# Nanobody mutations against a Nocardia recombinase domain protein

The target is a resolvase/invertase-type recombinase catalytic domain-containing protein from Nocardia.

Target sequence: MTFLALGYLRTDVSRQQREWDEARIRSLARRLGYDLADTIACDADDPVQVQRLMETVHELDVEAVIVPTADHFDEHTVPAELIKVTDVITVAPEQTFARWSTGALPRHD

Starting nanobody, numbered sequentially along the chain: EVQLLESGGGLVQAGDSLRLSCAASGRTDSIYATGWFRQAPGKEREFVAAINRPGGSTYYADSVKGRFTISRDNAKNTVYLQMNSLKPEDTAIYYCAADLGGSGGYLDGEDAYNYWGQGTQVTVSS

Co-folded model of the target and the binder:
Amino acid sequence: MTFLALGYLRTDVSRQQREWDEARIRSLARRLGYDLADTIACDADDPVQVQRLMETVHELDVEAVIVPTADHFDEHTVPAELIKVTDVITVAPEQTFARWSTGALPRHD
Amino acid sequence: EVQLLESGGGLVQAGDSLRLSCAASGRTDSIYATGWFRQAPGKEREFVAAINRPGGSTYYADSVKGRFTISRDNAKNTVYLQMNSLKPEDTAIYYCAADLGGSGGYLDGEDAYNYWGQGTQVTVSS
Repeated sequence: MTFLALGYLRTDVSRQQREWDEARIRSLARRLGYDLADTIACDADDPVQVQRLMETVHELDVEAVIVPTADHFDEHTVPAELIKVTDVITVAPEQTFARWSTGALPRHD
Repeated sequence: EVQLLESGGGLVQAGDSLRLSCAASGRTDSIYATGWFRQAPGKEREFVAAINRPGGSTYYADSVKGRFTISRDNAKNTVYLQMNSLKPEDTAIYYCAADLGGSGGYLDGEDAYNYWGQGTQVTVSS
């Protein structure tokens, strides 16, 4: 059985490095044992960025969302509402934010 | 279908260590995460620790952080819970559970876990 992941990035954050960011998402997914279903790209003007991401997570039943950095989210922070529905993994630094009842991990490594 | 079997429980004194094992059989390649929960007499079952299969990330309840360590031996399809500096309040039946993914539940919540072991008793005397 393979576990699905979904890539996510903001084009206004990746800018000229978008292909690099997509490549590092694919590389991390493969190394961690996910099958990468797609990478969703949003721009700064998208009014429902995280909501659209959450809808796609549900539709595809993915186990994790992989992003280049937390800078791709508002306030440079992985959204609590997203962690409540899927694991979130950043590439740099490499971190996993597991699905948690409060939307945040307990403070410890 | 997954079957889980806990072992390693027993009676120990406060300050002692104990290692629990959770041996998995069946569709073990379908397990996304393995968790440990415990239930003390008269209390609700509570989250203790979990390990995600991808990446091997580990997670702990605040009450056991720094004392308990969860680990996995993929060759044996077994997850371990090393319990150090045991306290009388750690007395409980300890259950392992497997999350096969797609459930949408939280890693620290019972609803994420599709299969459960029978439990193993840990008793810590003062």

All structures and outcomes here are computed, with each effect inferred by comparing predicted interfaces, and none is measured.

## Trial 1: S57P

Binder S57, in CDR2, only grazes target T96. Once S57P is made, the binder is predicted to grip the target about as tightly as the incumbent, here the starting design. The proline ring packs against T96, but this brings no clear benefit, and serine stays.

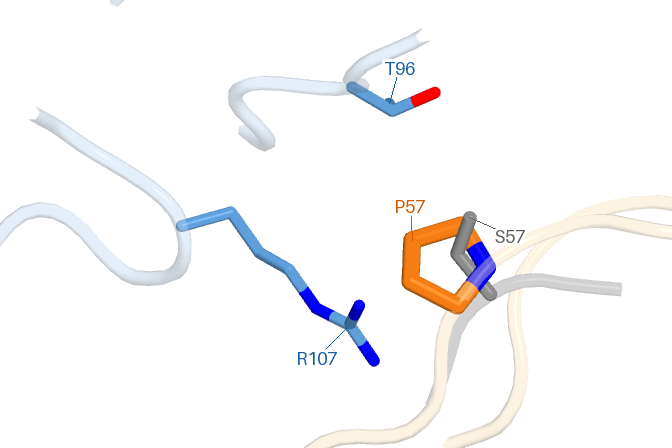
S57P near target T96 and R107, with the old side chain in gray, the new one in orange and target residues in blue. The close-ups each come from a single predicted structure, whose polar contacts are dashed; only those that persist from model to model count as bonds in the text.

## Trial 2: S30D, G55A and L100K

All three binder positions lie at the margin: S30 (CDR1) brushes target M1 and F3, G55 (CDR2) brushes L32, and L100 (CDR3) brushes F3. Predicted affinity after these mutations stands level with the incumbent's.

The new residues remain peripheral, with A55 also grazing target T96, which may explain why the added charges are tolerated. Binder G105 loses its backbone hydrogen bond to target R99, and binder D108 stops packing on S101, at no evident net cost. The set is not kept.

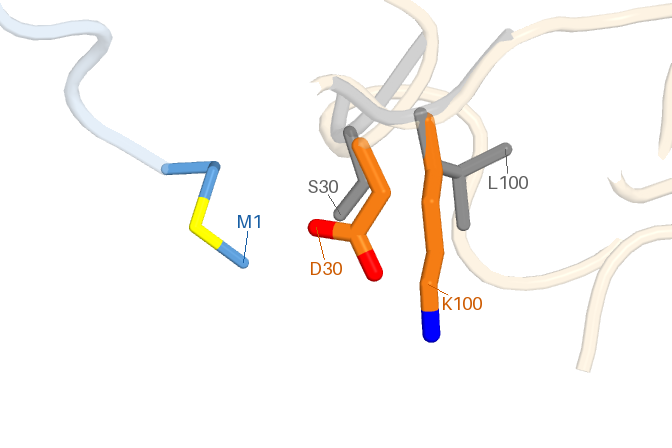
S30D and L100K, shown with target M1.

## Trial 3: P54M

Binder P54, in CDR2, rests against the target's aromatic F3 and Y34. With the incumbent as the baseline, P54M leaves predicted affinity about unchanged. Methionine preserves both contacts and also reaches target G33, suggesting that either nonpolar side chain can cover this patch. Proline stays.

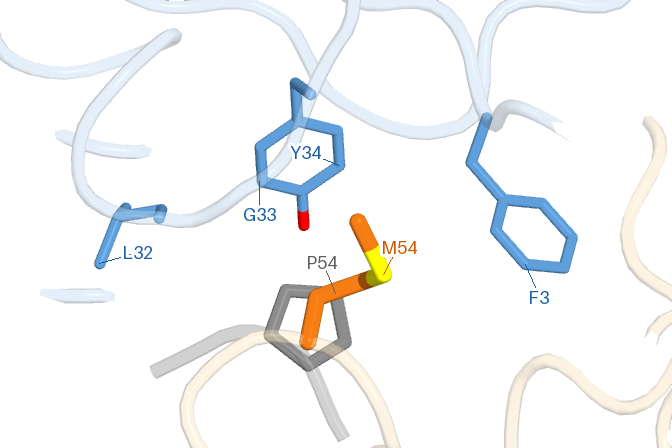
P54M beside target F3, L32, G33 and Y34.

## Trial 4: D29E, I31L and P54S

In CDR1, binder D29 lightly touches target M1 and F3, and I31 grazes F3, while P54 packs on F3 and Y34. Together, the mutations appear highly detrimental to predicted binding and are dropped.

The variant cannot be placed on the target with confidence. Small, polar serine may cover the aromatic patch poorly, but the two conservative CDR1 changes could also contribute.

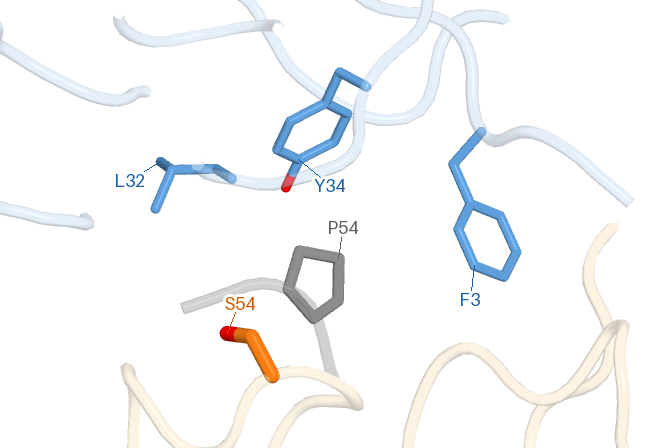
P54S with target F3, L32 and Y34, the variant being laid onto the earlier design's pose.

## Trial 5: Y32L, D99P and L107N

Binder Y32, in CDR1, packs on target F3, Y34, E63 and D87 and hydrogen-bonds to Y34 and D87. In CDR3, binder D99 forms a salt bridge with target R99, and L107 pairs with that arginine backbone to backbone. Once all three are replaced, the binder is expected to grip far more loosely than the incumbent.

No reliable binding mode emerges, and the set is discarded. Leucine lacks tyrosine's ring and hydroxyl, proline constrains the loop, and asparagine makes a nonpolar position polar. Their separate effects cannot be resolved here.

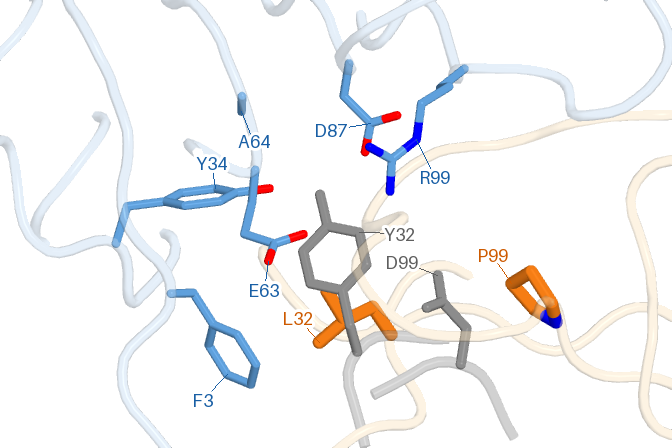
Y32L and D99P with target F3, Y34, E63, D87 and R99.

## Trial 6: Y59K

Binder Y59, in CDR2, lies against target A98. Predicted affinity after Y59K stands below the incumbent's, and the modelled pose is uncertain. A flexible, charged lysine probably replaces the flat ring poorly against a small nonpolar side chain. The mutation is not adopted.

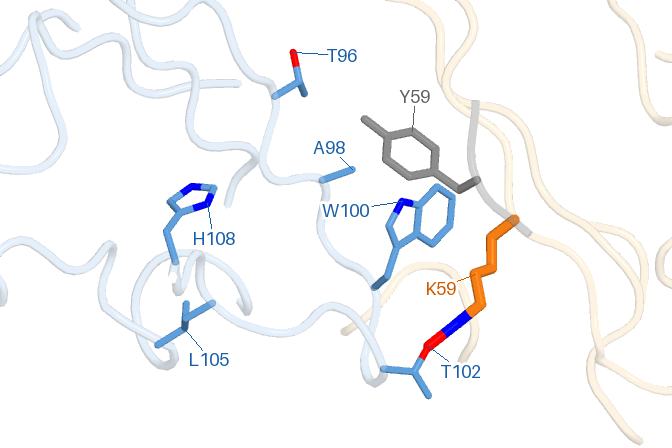
Y59K near target T96, A98, W100 and H108.

## Trial 7: S30T

Binder S30 makes only glancing contact with target M1 and F3. Relative to the incumbent, S30T holds predicted affinity at baseline.

Threonine grazes F3 alone. Elsewhere, binder S57 packs on and hydrogen-bonds to target T96, and binder S103 hydrogen-bonds to target D61, without a net advantage. Position 30 seems permissive, and serine stays.

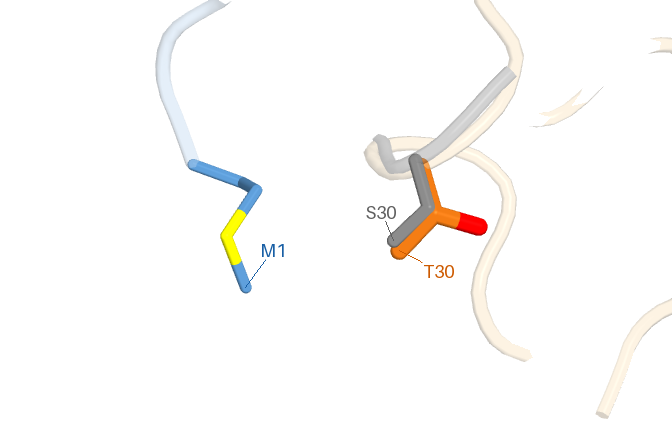
S30T beside target M1.

## Trial 8: P54S, G102R and A112I

Binder P54 packs on target F3 and Y34. In CDR3, the backbone of G102 hydrogen-bonds to target E63, and A112 skims target R99. The combination appears strongly detrimental to predicted binding and is set aside.

The model finds no dependable placement. P54S is shared with trial 4, which casts suspicion on it, but it is never tested alone. A bulky arginine in place of glycine could also disrupt CDR3.

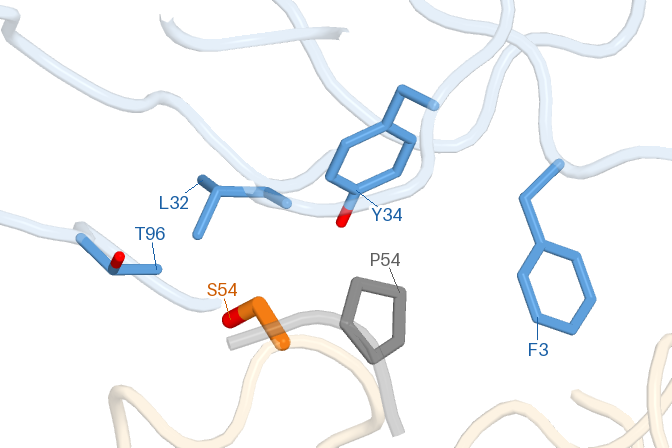
P54S with target F3, L32, Y34 and T96.

## Trial 9: L107A

Binder L107 forms a backbone-to-backbone hydrogen bond with target R99. Once L107A is made, the binder is predicted to hold the target far more loosely than the incumbent does, so leucine stays.

The complex has no trustworthy pose. Alanine retains the same backbone groups, so the loss presumably comes from the side chain: leucine may fill space that keeps CDR3 seated.

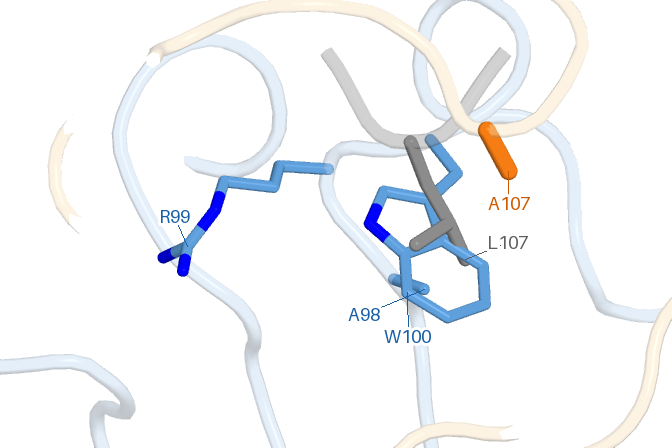
L107A beside target A98, R99 and W100.

## Trial 10: Y106R

Binder Y106, in CDR3, packs against target K84, R99, W100 and S101. Predicted affinity after Y106R stands far below the incumbent's.

No convincing pose is obtained. The mutation removes a broad aromatic surface and puts a positive charge where the target presents K84 and R99, so lost packing and repulsion are both plausible. Tyrosine stays.

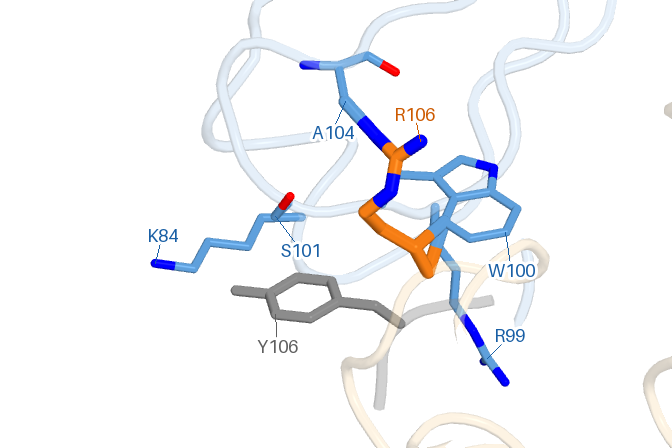
Y106R with target K84, R99, W100 and S101.

## Trial 11: D29G

Binder D29 sits at the edge of the interface, just touching target M1 and F3. With the incumbent as the baseline, D29G raises predicted affinity, and the variant becomes the new incumbent.

Glycine itself only grazes F3. The gains are in CDR2, where P54 packs on target I89 and T96, and Y59 hydrogen-bonds to the T96 backbone. Removing a charge or freeing CDR1 may let the binder settle differently, though the local contacts do not explain the result.

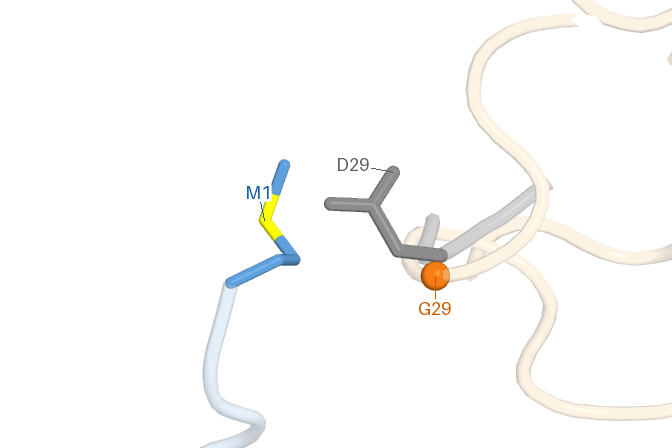
D29G near target M1.

## Trial 12: N52I, D99R and S103R

Binder N52, in CDR2, hydrogen-bonds to target D87. In CDR3, D99 forms its salt bridge with target R99, which S103 brushes. Together, the mutations appear beneficial to predicted binding, and all three join D29G in the incumbent.

Binder I52 only skims target Y34, D87 and A98, and R103 skims E63 and R99. Binder R99 now sits near the like charge of target R99. Binder P54 gains packing on F3 but leaves I89 and T96, Y106 gains packing on target R99, and Y32 stops packing on D87.

These contacts do not readily explain the improvement. Added positive charge might suit the acidic target residues around E63, but no single mutation can be credited. The hydrogen bond and salt bridge are evidently dispensable in this combination.

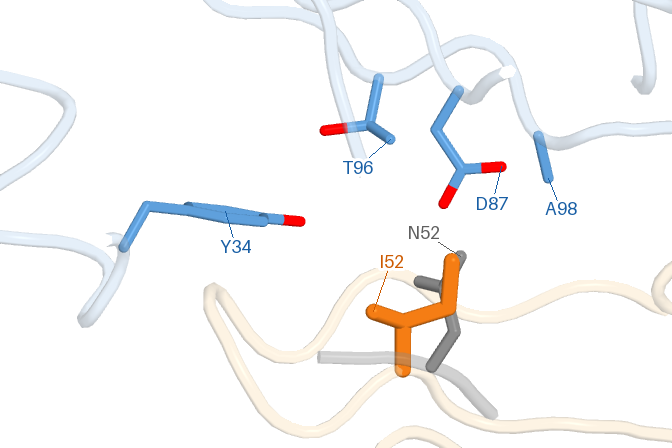
N52I with target Y34, D87, T96 and A98.

## Trial 13: L107F

In the incumbent, binder L107 packs on target A98 and W100 and maintains its backbone bond with R99. Once L107F is made, the binder is expected to grip more loosely, and the mutation is not kept.

Phenylalanine preserves the backbone bond and packs on target D87, A98 and R99, but leaves W100. Together with L107A, this suggests a site that suits leucine's size and shape, with alanine too small and a rigid ring poorly accommodated.

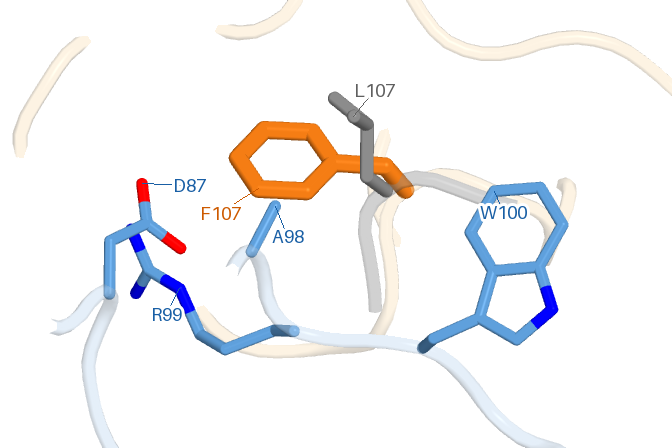
L107F beside target D87, A98, R99 and W100.

## Trial 14: G102A

Binder G102 contacts target E63 through a backbone hydrogen bond. Predicted affinity after G102A stands below the incumbent's.

The bond survives, and binder R99 even gains a salt bridge with E63, so the contacts do not account for the decline. The loop may need a backbone shape that glycine adopts most easily, which would also fit the G102R combination. Glycine stays.

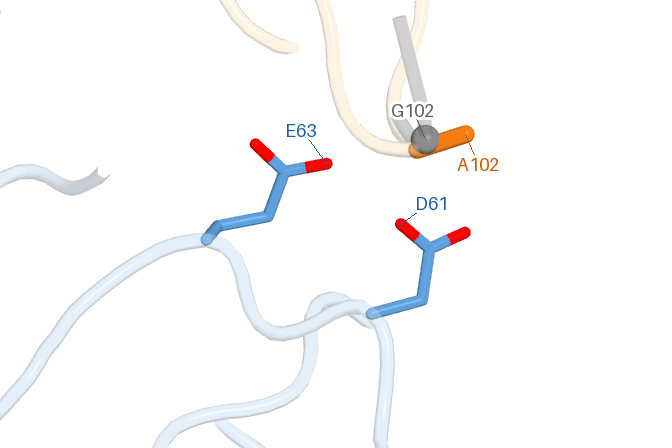
G102A near target D61 and E63.

## Trial 15: Y59F

Binder Y59 now hydrogen-bonds to the backbone of target T96 and packs on A98, W100, P106 and H108. Against the incumbent, Y59F raises predicted affinity and is carried forward.

Phenylalanine gives up the hydrogen bond and the P106 contact but packs on T96, A98, W100 and H108, while binder P54 gains packing on target G33. Read alongside Y59K, this suggests that the ring is what matters. The hydroxyl's bond may not repay the cost of removing it from water.

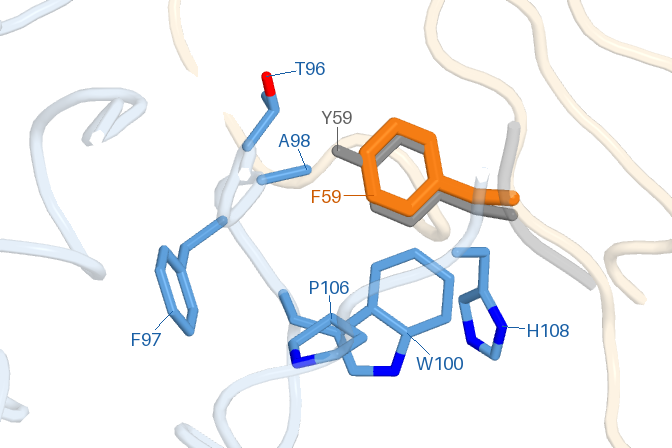
Y59F with target T96, A98, W100, P106 and H108.

## Trial 16: G101N, Y106Q and D108N

In CDR3, binder G101 grazes target F3 and E63, and Y106 packs on K84, R99, W100 and S101. Binder D108 packs on and hydrogen-bonds to W100 and S101, including the S101 backbone. The set appears detrimental to predicted binding and is not adopted.

Binder N101 packs on target F3 and S30 on M1, but Q106 loses K84. N108 retains only packing on W100 and a hydrogen bond to S101. Losing the aromatic ring and thinning the hydrogen-bond network could each contribute.

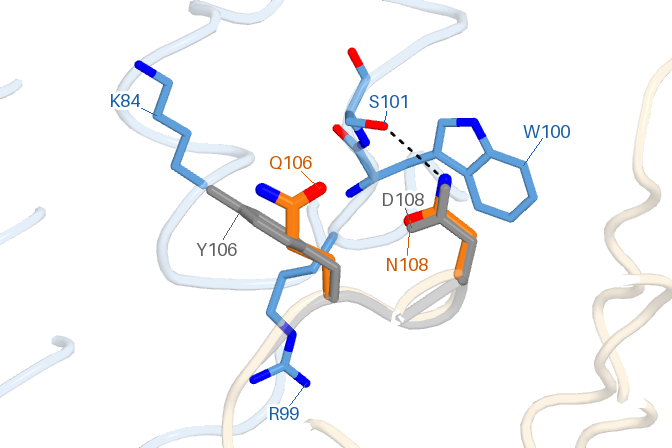
Y106Q and D108N with target K84, R99, W100 and S101.

## The resulting design

The best design comes from trial 15 and carries D29G, N52I, Y59F, D99R and S103R. Its interface is confidently modelled, and it is predicted to bind far better than the starting nanobody.

Final sequence: EVQLLESGGGLVQAGDSLRLSCAASGRTGSIYATGWFRQAPGKEREFVAAIIRPGGSTFYADSVKGRFTISRDNAKNTVYLQMNSLKPEDTAIYYCAARLGGRGGYLDGEDAYNYWGQGTQVTVSS

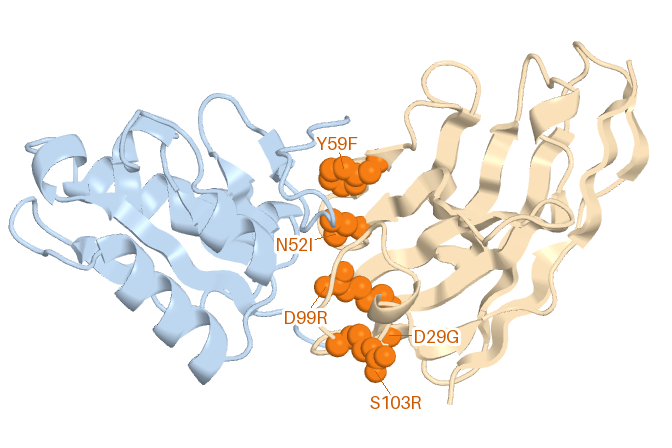
The whole final complex, with the target in pale blue, the binder in pale orange and side chains that differ from the start as orange spheres.

## What this target wants

The predictions favor nonpolar and aromatic cover over two target patches. Around F3 and Y34, binder Y32 supplies a ring and hydrogen bonds to Y34 and D87, although it is never mutated alone. Position 54 accepts proline or methionine, while both combinations containing serine fare badly.

Along target T96 to S101, the predictions favor phenylalanine at binder position 59, tyrosine at 106 and leucine at 107. These surround target W100 together with framework F47 and the hydrogen-bonding D108, which is worth retaining on less direct evidence. Glycine is preferred at binder 102, beside target E63, and over aspartate at 29. I52, R99 and R103 are supported only as a set, and positions 30 and 57 tolerate the changes tried.

The predictions disfavor lysine at binder 59, arginine at 106, alanine at 102, and either alanine or phenylalanine at 107. An added hydrogen bond or salt bridge is not reliably a gain on this target, where modelled binding seems to depend more on well-fitted side chains and loop shape.